Reading a nanobody interface on protein-L-isoaspartate O-methyltransferase

A glutamate sits in a surface loop of the target, protein-L-isoaspartate O-methyltransferase from Sphingomonadales, where it hydrogen-bonds to CDR2 of the starting nanobody. Every structure and binding outcome here comes from computer models, and none is measured.

Target sequence: MIDTATRPIDYAAARRAMIDSQLRTSGVNSTAVLARMLSVPREDHVPASARGHCYMDRAIALDNGGTLAQPVSHGKMLSEARPNLEDSALIVENGSGYLAALVEPMVAKLDTVSAEDAATGKKRGSYSLILIDGAIEACPAALAKRLDENGRMVTGLIEDGVTRLAIGKRQGKDMAFLPVADVALPRLPAFDSPKGWSF

Starting nanobody: QVQLVESGGGLVQPGGSLRLSCVASGFTISDFAFNWFRQAPGKEREFVAGVSGRSGRTYYADSVKGRFTVSRDDAKNTVYLQMNSLKPEDTGVYYCKRKAYLDPGSLWGQGTQVTVSS

The predicted pose of the binder on its target:
Amino acid sequence: MIDTATRPIDYAAARRAMIDSQLRTSGVNSTAVLARMLSVPREDHVPASARGHCYMDRAIALDNGGTLAQPVSHGKMLSEARPNLEDSALIVENGSGYLAALVEPMVAKLDTVSAEDAATGKKRGSYSLILIDGAIEACPAALAKRLDENGRMVTGLIEDGVTRLAIGKRQGKDMAFLPVADVALPRLPAFDSPKGWSF
Amino acid sequence: QVQLVESGGGLVQPGGSLRLSCVASGFTISDFAFNWFRQAPGKEREFVAGVSGRSGRTYYADSVKGRFTVSRDDAKNTVYLQMNSLKPEDTGVYYCKRKAYLDPGSLWGQGTQVTVSS
Repeated sequence: MIDTATRPIDYAAARRAMIDSQLRTSGVNSTAVLARMLSVPREDHVPASARGHCYMDRAIALDNGGTLAQPVSHGKMLSEARPNLEDSALIVENGSGYLAALVEPMVAKLDTVSAEDAATGKKRGSYSLILIDGAIEACPAALAKRLDENGRMVTGLIEDGVTRLAIGKRQGKDMAFLPVADVALPRLPAFDSPKGWSF
Repeated sequence: QVQLVESGGGLVQPGGSLRLSCVASGFTISDFAFNWFRQAPGKEREFVAGVSGRSGRTYYADSVKGRFTVSRDDAKNTVYLQMNSLKPEDTGVYYCKRKAYLDPGSLWGQGTQVTVSS
């Protein structure tokens, strides 16, 4: 009676349902973003134990200590970022490689960096687009310097305990951020503000 | 019917030069970006060089900067990789990849072998 095989997971169907039931219903309507998210097998970016629920609207803890953000968060991020074939892009990773897999075909050049290396100035280069796969309290000058004068950064931004998706533009040596939407993105501790000074 | 075909690989001595071609058919290259990747035996594919879409900006891996030049000739529907001062470390299969805004999957060529050996 119990076929020990429940049917194999139909990842293609789950992925289509993610598009129709989570992304479109949350205002993610960019044709390019939806096409990328339909094309990338999210199940290849999670531990085997999470493959049965990797298309649900929730974040997934990874074996390497990182977190894969929920699909809507990436959909909103890419809708704001509007990657294109003129971009040289840098992704600050949170361990899954999923955002990189989404973005790589959309841009002329893609680099990745760990959150720790990005925050401590170990990454060099210049980019028209920076995507931070998480939420930050502050952007250090070392990372801001990687952004072209006319480039943009898209990240979760934590202000007063609330995380919002924000678009950053360079303002001299600093970043100016415009929050645009509430978002669930995991905090990246490497970008925490120094305590005692963050009021 | 849409495809990329690489050619121009071969055996060359250290310090030598090769020019790879990536010929597109079934589409025109003018609005696309392109990357060159290489894969040595037992290793992952690695980025070598790229050219952006309309602006024609070029990008290089640190290991090839100053030795390799990527270019495109839209009239011939072809992307090139000029490889100078070749080293044994440059040995591998070289692949051309189209970067497409609405890409349901990657478009890669079949690859061309480059062997740098004395």

That glutamate is the target's E86, and another, E104, faces the binder's CDR3 from a helix. Numbering is sequential along each chain, with no antibody scheme. Each round makes swaps in the running best, initially the starting nanobody.

Round 1 swaps L to S at position 102, where the CDR3 leucine rests against target A32. Does this improve, impair or maintain binding?

Prediction: It likely impairs binding. No reliable pose emerges, and serine may be too short to stand in for leucine.

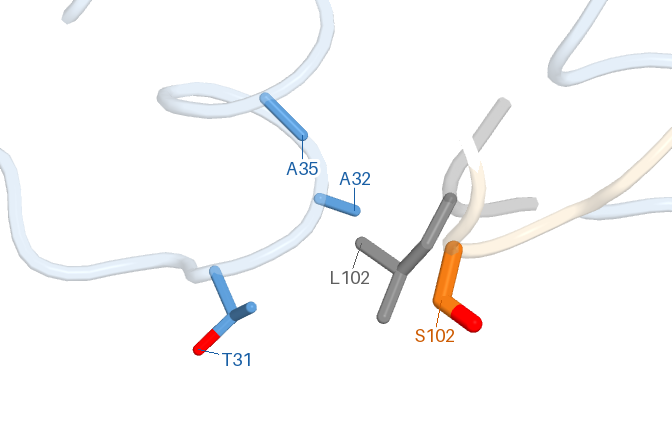
L to S at position 102, with the old side chain gray, the new one orange, and target T31, A32 and A35 blue. Here and below, any dashes link polar atoms that lie close in one sampled model; the description keeps to bonds found in a majority of the models.

Round 2 swaps D to F at position 31, where the CDR1 aspartate grazes target L85. Does the binder hold on any differently?

Prediction: Yes, it is expected to lose much of its hold. The complex is left uncertain, and so faint an original contact does not explain why.

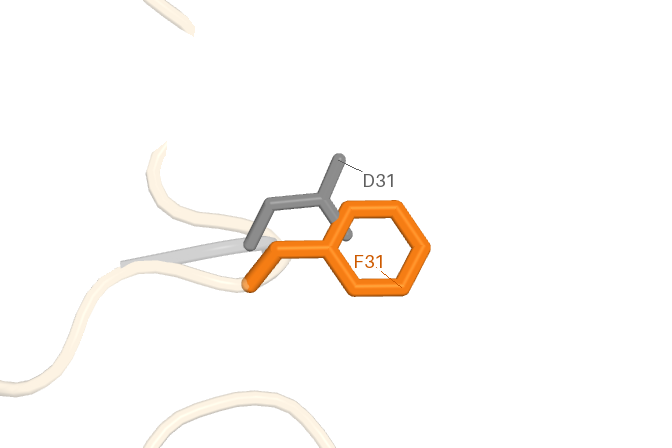
D to F at position 31, overlaid on the earlier pose, with no target residue close enough to draw.

Round 3 swaps D to Y at position 31, beside target L85, and K to R at position 97, whose CDR3 lysine forms a salt bridge with target E104. Is this a worse binder than the running best?

Prediction: Yes, its computed binding is far worse, with no dependable pose. Arginine keeps the charge, so suspicion falls on another aromatic at 31, though either swap could contribute.

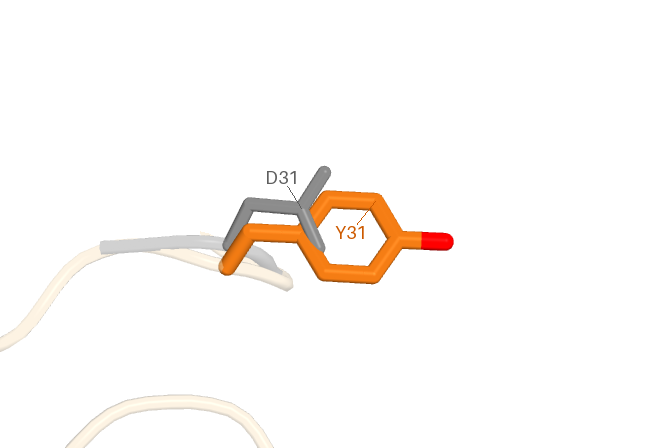
D to Y at position 31, overlaid on the earlier pose, with no target residue in drawing range.

Round 4 swaps R to K at position 57 and Y to F at position 59, both in CDR2. The arginine brushes target D148, while the tyrosine lies against target strand residues S88 and K109. What happens to the interaction?

Prediction: It tightens in the model, and this becomes the running best. Binder K57 hydrogen-bonds to the target's E86 backbone, while F59 keeps the ring's contacts and adds target A108. A less polar ring may suit that alanine, but neither swap is tested alone.

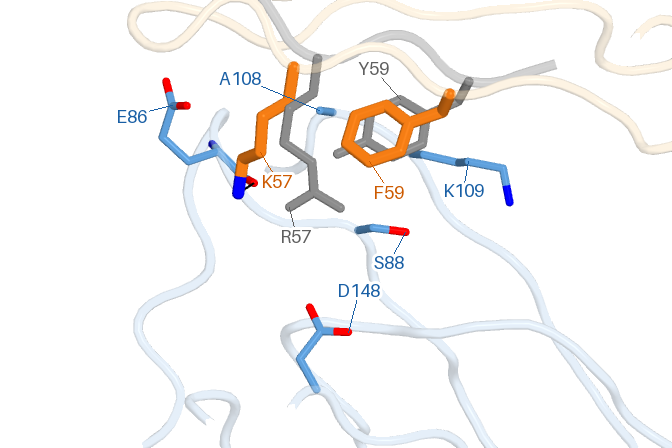
R to K at position 57 and Y to F at position 59, with target E86, S88, A108, K109 and D148.

Round 5 swaps F to Y at position 32 in CDR1 and L to Q at position 102. In the running best, the old residues only skim target L85 and A35, respectively. Good or bad for binding?

Prediction: Good for modelled binding, and both swaps carry forward. Binder Y32 still skims L85, Q102 has no lasting contact, and neighbouring Y101 gains packing against target A35. More polar groups may suit these peripheral positions, though the credit cannot be divided.

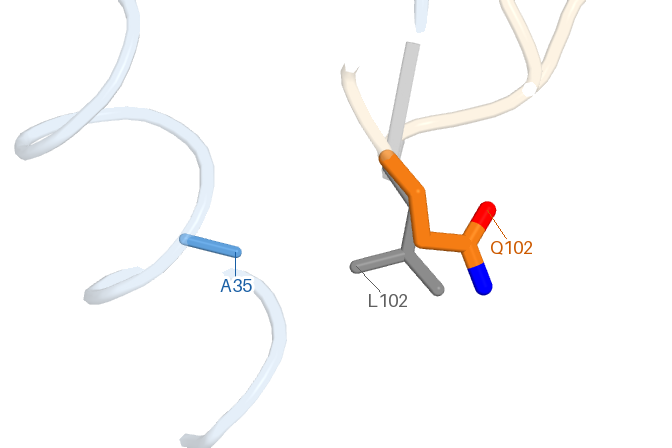
L to Q at position 102, with target A35.

Round 6 swaps F to S at position 59 and A to M at position 100. The ring covers target S88, A108 and K109, and the CDR3 alanine shares a backbone hydrogen bond with target P105. Is binding improved, impaired or maintained?

Prediction: Likely impaired severely, with no convincing placement of the binder. Serine may leave the ring's patch bare, or methionine may crowd CDR3.

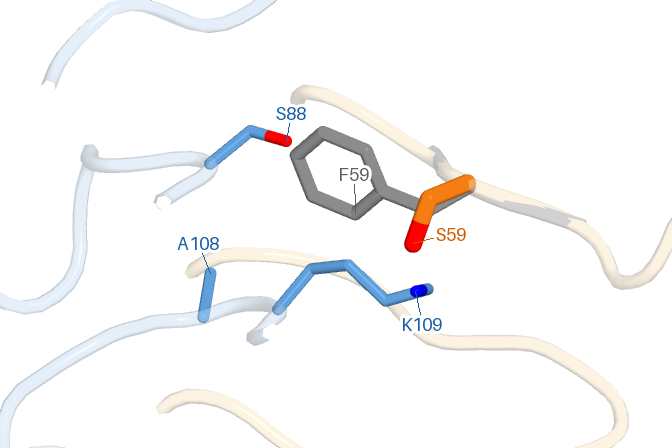
F to S at position 59, overlaid on the earlier pose beside target S88, A108 and K109.

Round 7 swaps S to Y at position 52 and K to I at position 99. The CDR2 serine nestles against target E86 and hydrogen-bonds to it. The CDR3 lysine salt-bridges target E104, touches P105 and hydrogen-bonds to the backbone of E104, V107 and A108. Does the binder's grip change?

Prediction: Yes, the predicted grip is far weaker, and the pose is unresolved. Isoleucine cannot make lysine's polar bonds, a plausible cause, although the bulky tyrosine may also interfere.

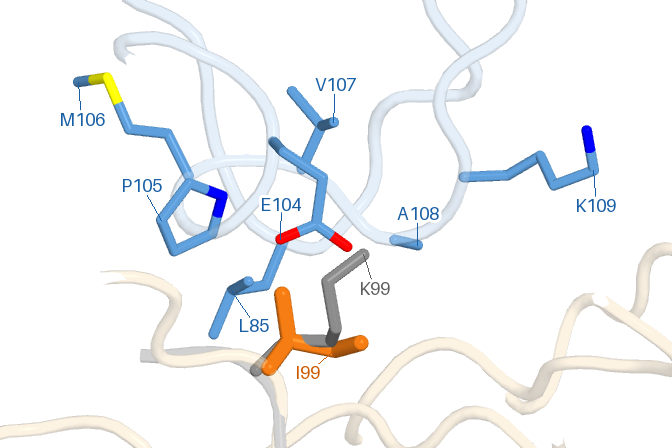
K to I at position 99, overlaid on the earlier pose near target E104, P105, V107 and A108.

Round 8 swaps only S to K at position 52, replacing that same partner of target E86. Does this bind worse than the running best?

Prediction: Yes, it is expected to bind far worse, and no trustworthy pose appears. Although lysine complements glutamate's charge, this spot probably has room only for a small side chain.

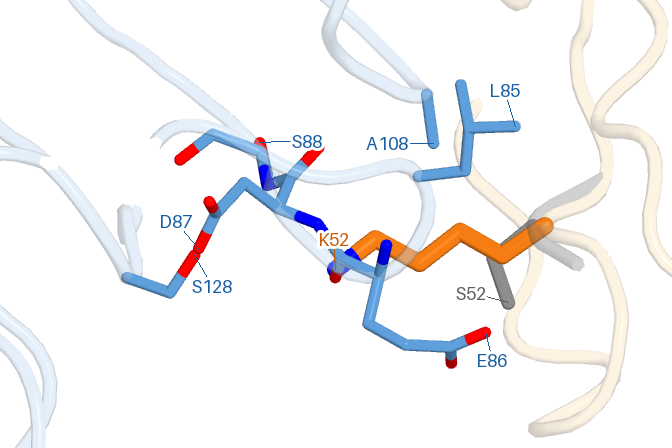
S to K at position 52, overlaid on the earlier pose near target L85, E86, D87 and S88.

Round 9 swaps A to L at position 33 and R to A at position 54. The CDR1 alanine sits against target L85 and A108, and the CDR2 arginine's backbone hydrogen-bonds to target E86. What does this do to the interaction?

Prediction: It loosens the modelled interaction greatly. Binder L33 keeps both neighbours, but A54 scarcely reaches E86, S52 loses its packing there, and G53 loses its hydrogen bonds to L85 and E86. New contacts from binder F59, Y60 and K99 do not compensate. Leucine may push CDR2 away, or removing arginine may reshape it.

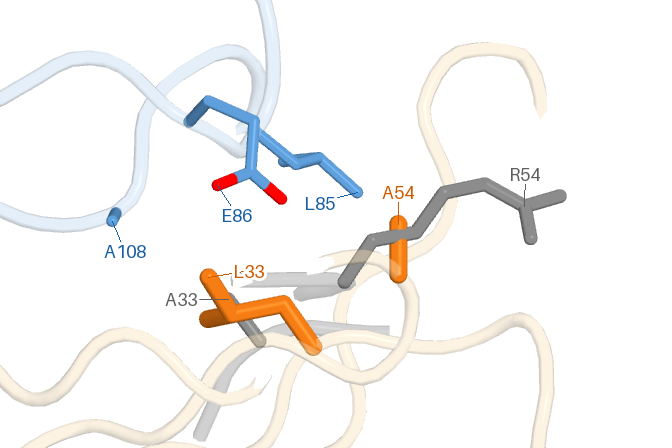
A to L at position 33 and R to A at position 54, with target L85, E86 and A108.

Round 10 swaps G to A at position 53, where the CDR2 backbone hydrogen-bonds to target L85 and E86. Is that good or bad for binding?

Prediction: Good, as computed, and this becomes the running best. The contacts are unchanged and do not explain the gain. Alanine is less flexible than glycine and may steady the loop.

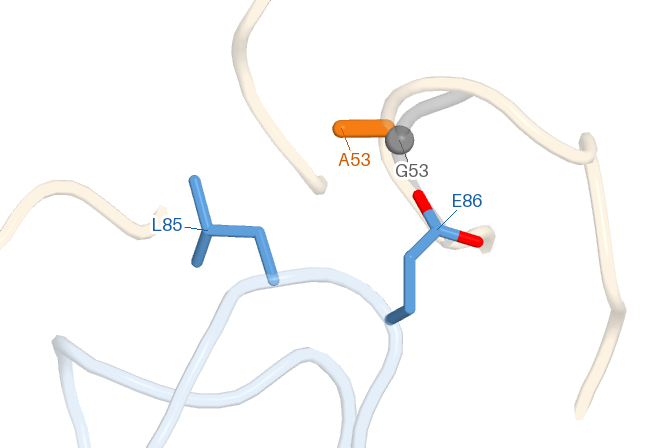
G to A at position 53, with target L85 and E86.

Round 11 swaps F to H at position 59 and P to L at position 104. The ring lies over target S88, A108 and K109, while the CDR3 proline lightly touches target R36 and S39. Will binding improve, suffer or stay level?

Prediction: It likely suffers badly, and the binder's placement is unclear. Histidine may be too polar for this patch, and losing proline could alter CDR3.

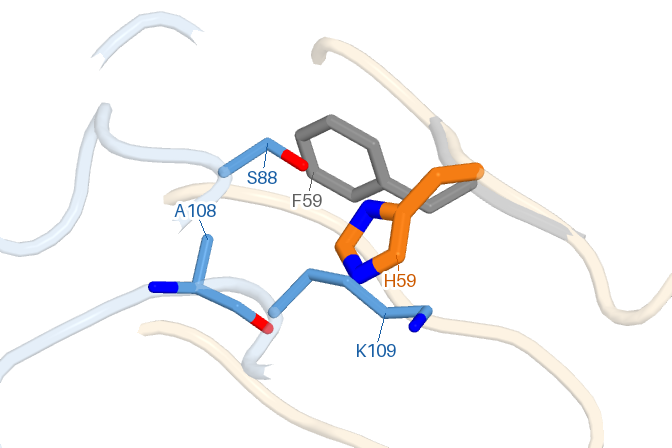
F to H at position 59, overlaid on the earlier pose beside target S88, A108 and K109.

Round 12 swaps N to W at position 35, whose CDR1 asparagine hydrogen-bonds to the target's A108 backbone. Does the nanobody hold the target differently?

Prediction: Yes, its expected hold is much poorer, with no credible pose. Tryptophan is probably too large to reproduce that close polar contact.

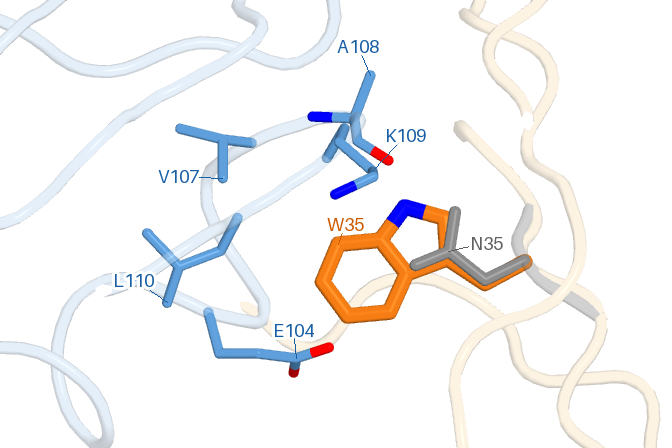
N to W at position 35, overlaid on the earlier pose near target E104, V107, A108 and K109.

Round 13 swaps N to Y at position 35, again replacing target A108's partner, and Y to L at position 101, whose CDR3 ring leans on target helix residues A32, A35 and R36. Is this binder worse than the running best?

Prediction: Yes, predicted binding is far worse, and no clear pose forms. Another aromatic at 35 suggests crowding again, though leucine may also cover the helix less well.

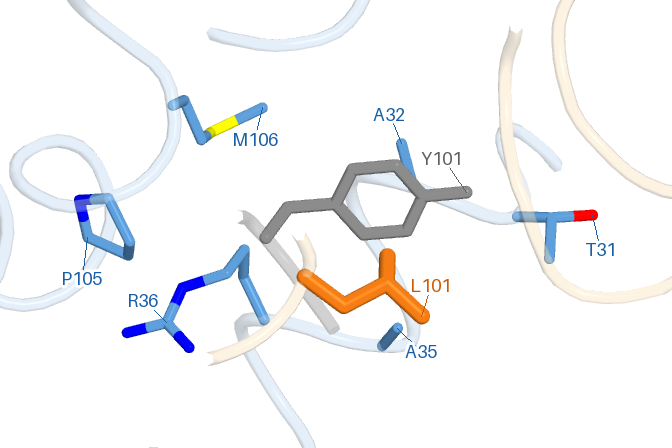
Y to L at position 101, with target A32, A35, R36, P105 and M106.

Round 14 swaps A to I at position 53 and P to A at position 104. The alanine's backbone bonds to target L85 and E86, and the proline grazes target R36 and S39. How does the interaction respond?

Prediction: It loosens sharply in the model. Binder I53 presses against L85 and E86, keeping its hydrogen bond only to L85. Binder A104 retains the light contacts, while Y101 trades target A35 for M106. Isoleucine's bulk may disturb CDR2, but the missing proline could matter too.

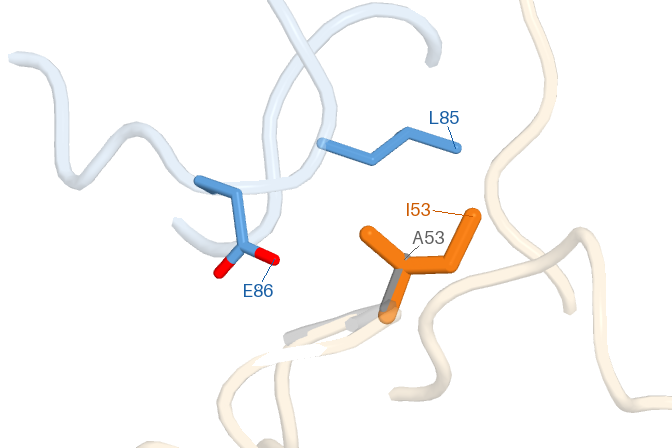
A to I at position 53, with target L85 and E86.

Round 15 swaps A to I at position 33, against target L85 and A108, and F to P at position 59, over target S88, A108 and K109. Good or bad for binding?

Prediction: Very bad for computed binding, leaving the pose in doubt. Isoleucine may overfill the alanine's space, while proline removes the aromatic ring and may distort the backbone.

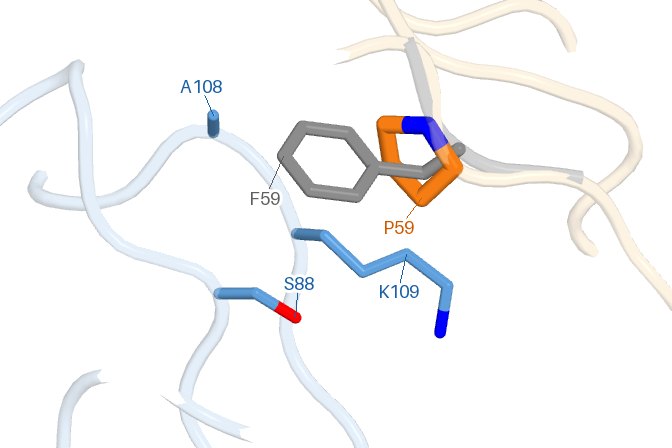
F to P at position 59, overlaid on the earlier pose beside target S88, A108 and K109.

The overall best comes from round 10 and is predicted to bind far better than the start, with a confidently modelled interface. It carries F to Y at position 32, G to A at 53, R to K at 57, Y to F at 59 and L to Q at 102.

Final nanobody: QVQLVESGGGLVQPGGSLRLSCVASGFTISDYAFNWFRQAPGKEREFVAGVSARSGKTFYADSVKGRFTVSRDDAKNTVYLQMNSLKPEDTGVYYCKRKAYQDPGSLWGQGTQVTVSS

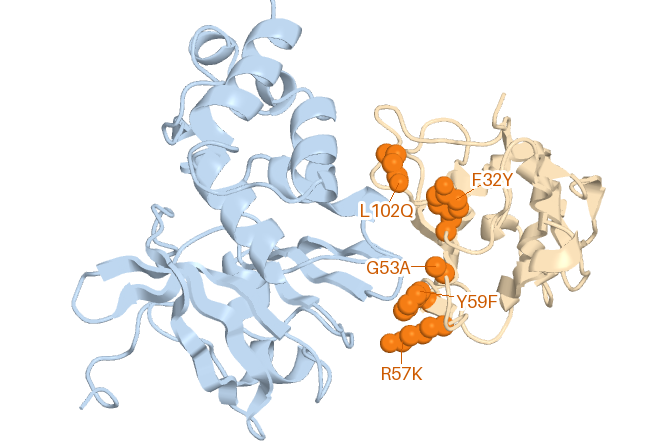
The final complex, with the target pale blue, the binder pale orange and the changed side chains as orange spheres.

The predictions favor small binder residues around the target's L85 and E86: A33, S52 and A53, with the backbone of positions 53 to 55 supplying hydrogen bonds. They favor keeping binder K97 and K99 against target E104, and N35 against the target's A108 backbone. Aromatic rings suit two patches, with binder F59 over target S88, A108 and K109, and binder Y101 along the helix bearing A32, A35 and R36. Polar residues fit at the edges, where the final model pairs binder K57 with target D148 and binder D62 with target R124.

The predictions discourage aromatics at binder positions 31 and 35 and large side chains at 52. On the less certain evidence of paired swaps, they also discourage bulk at 33 or 53, serine, histidine or proline at 59, and giving up K99, Y101 or P104.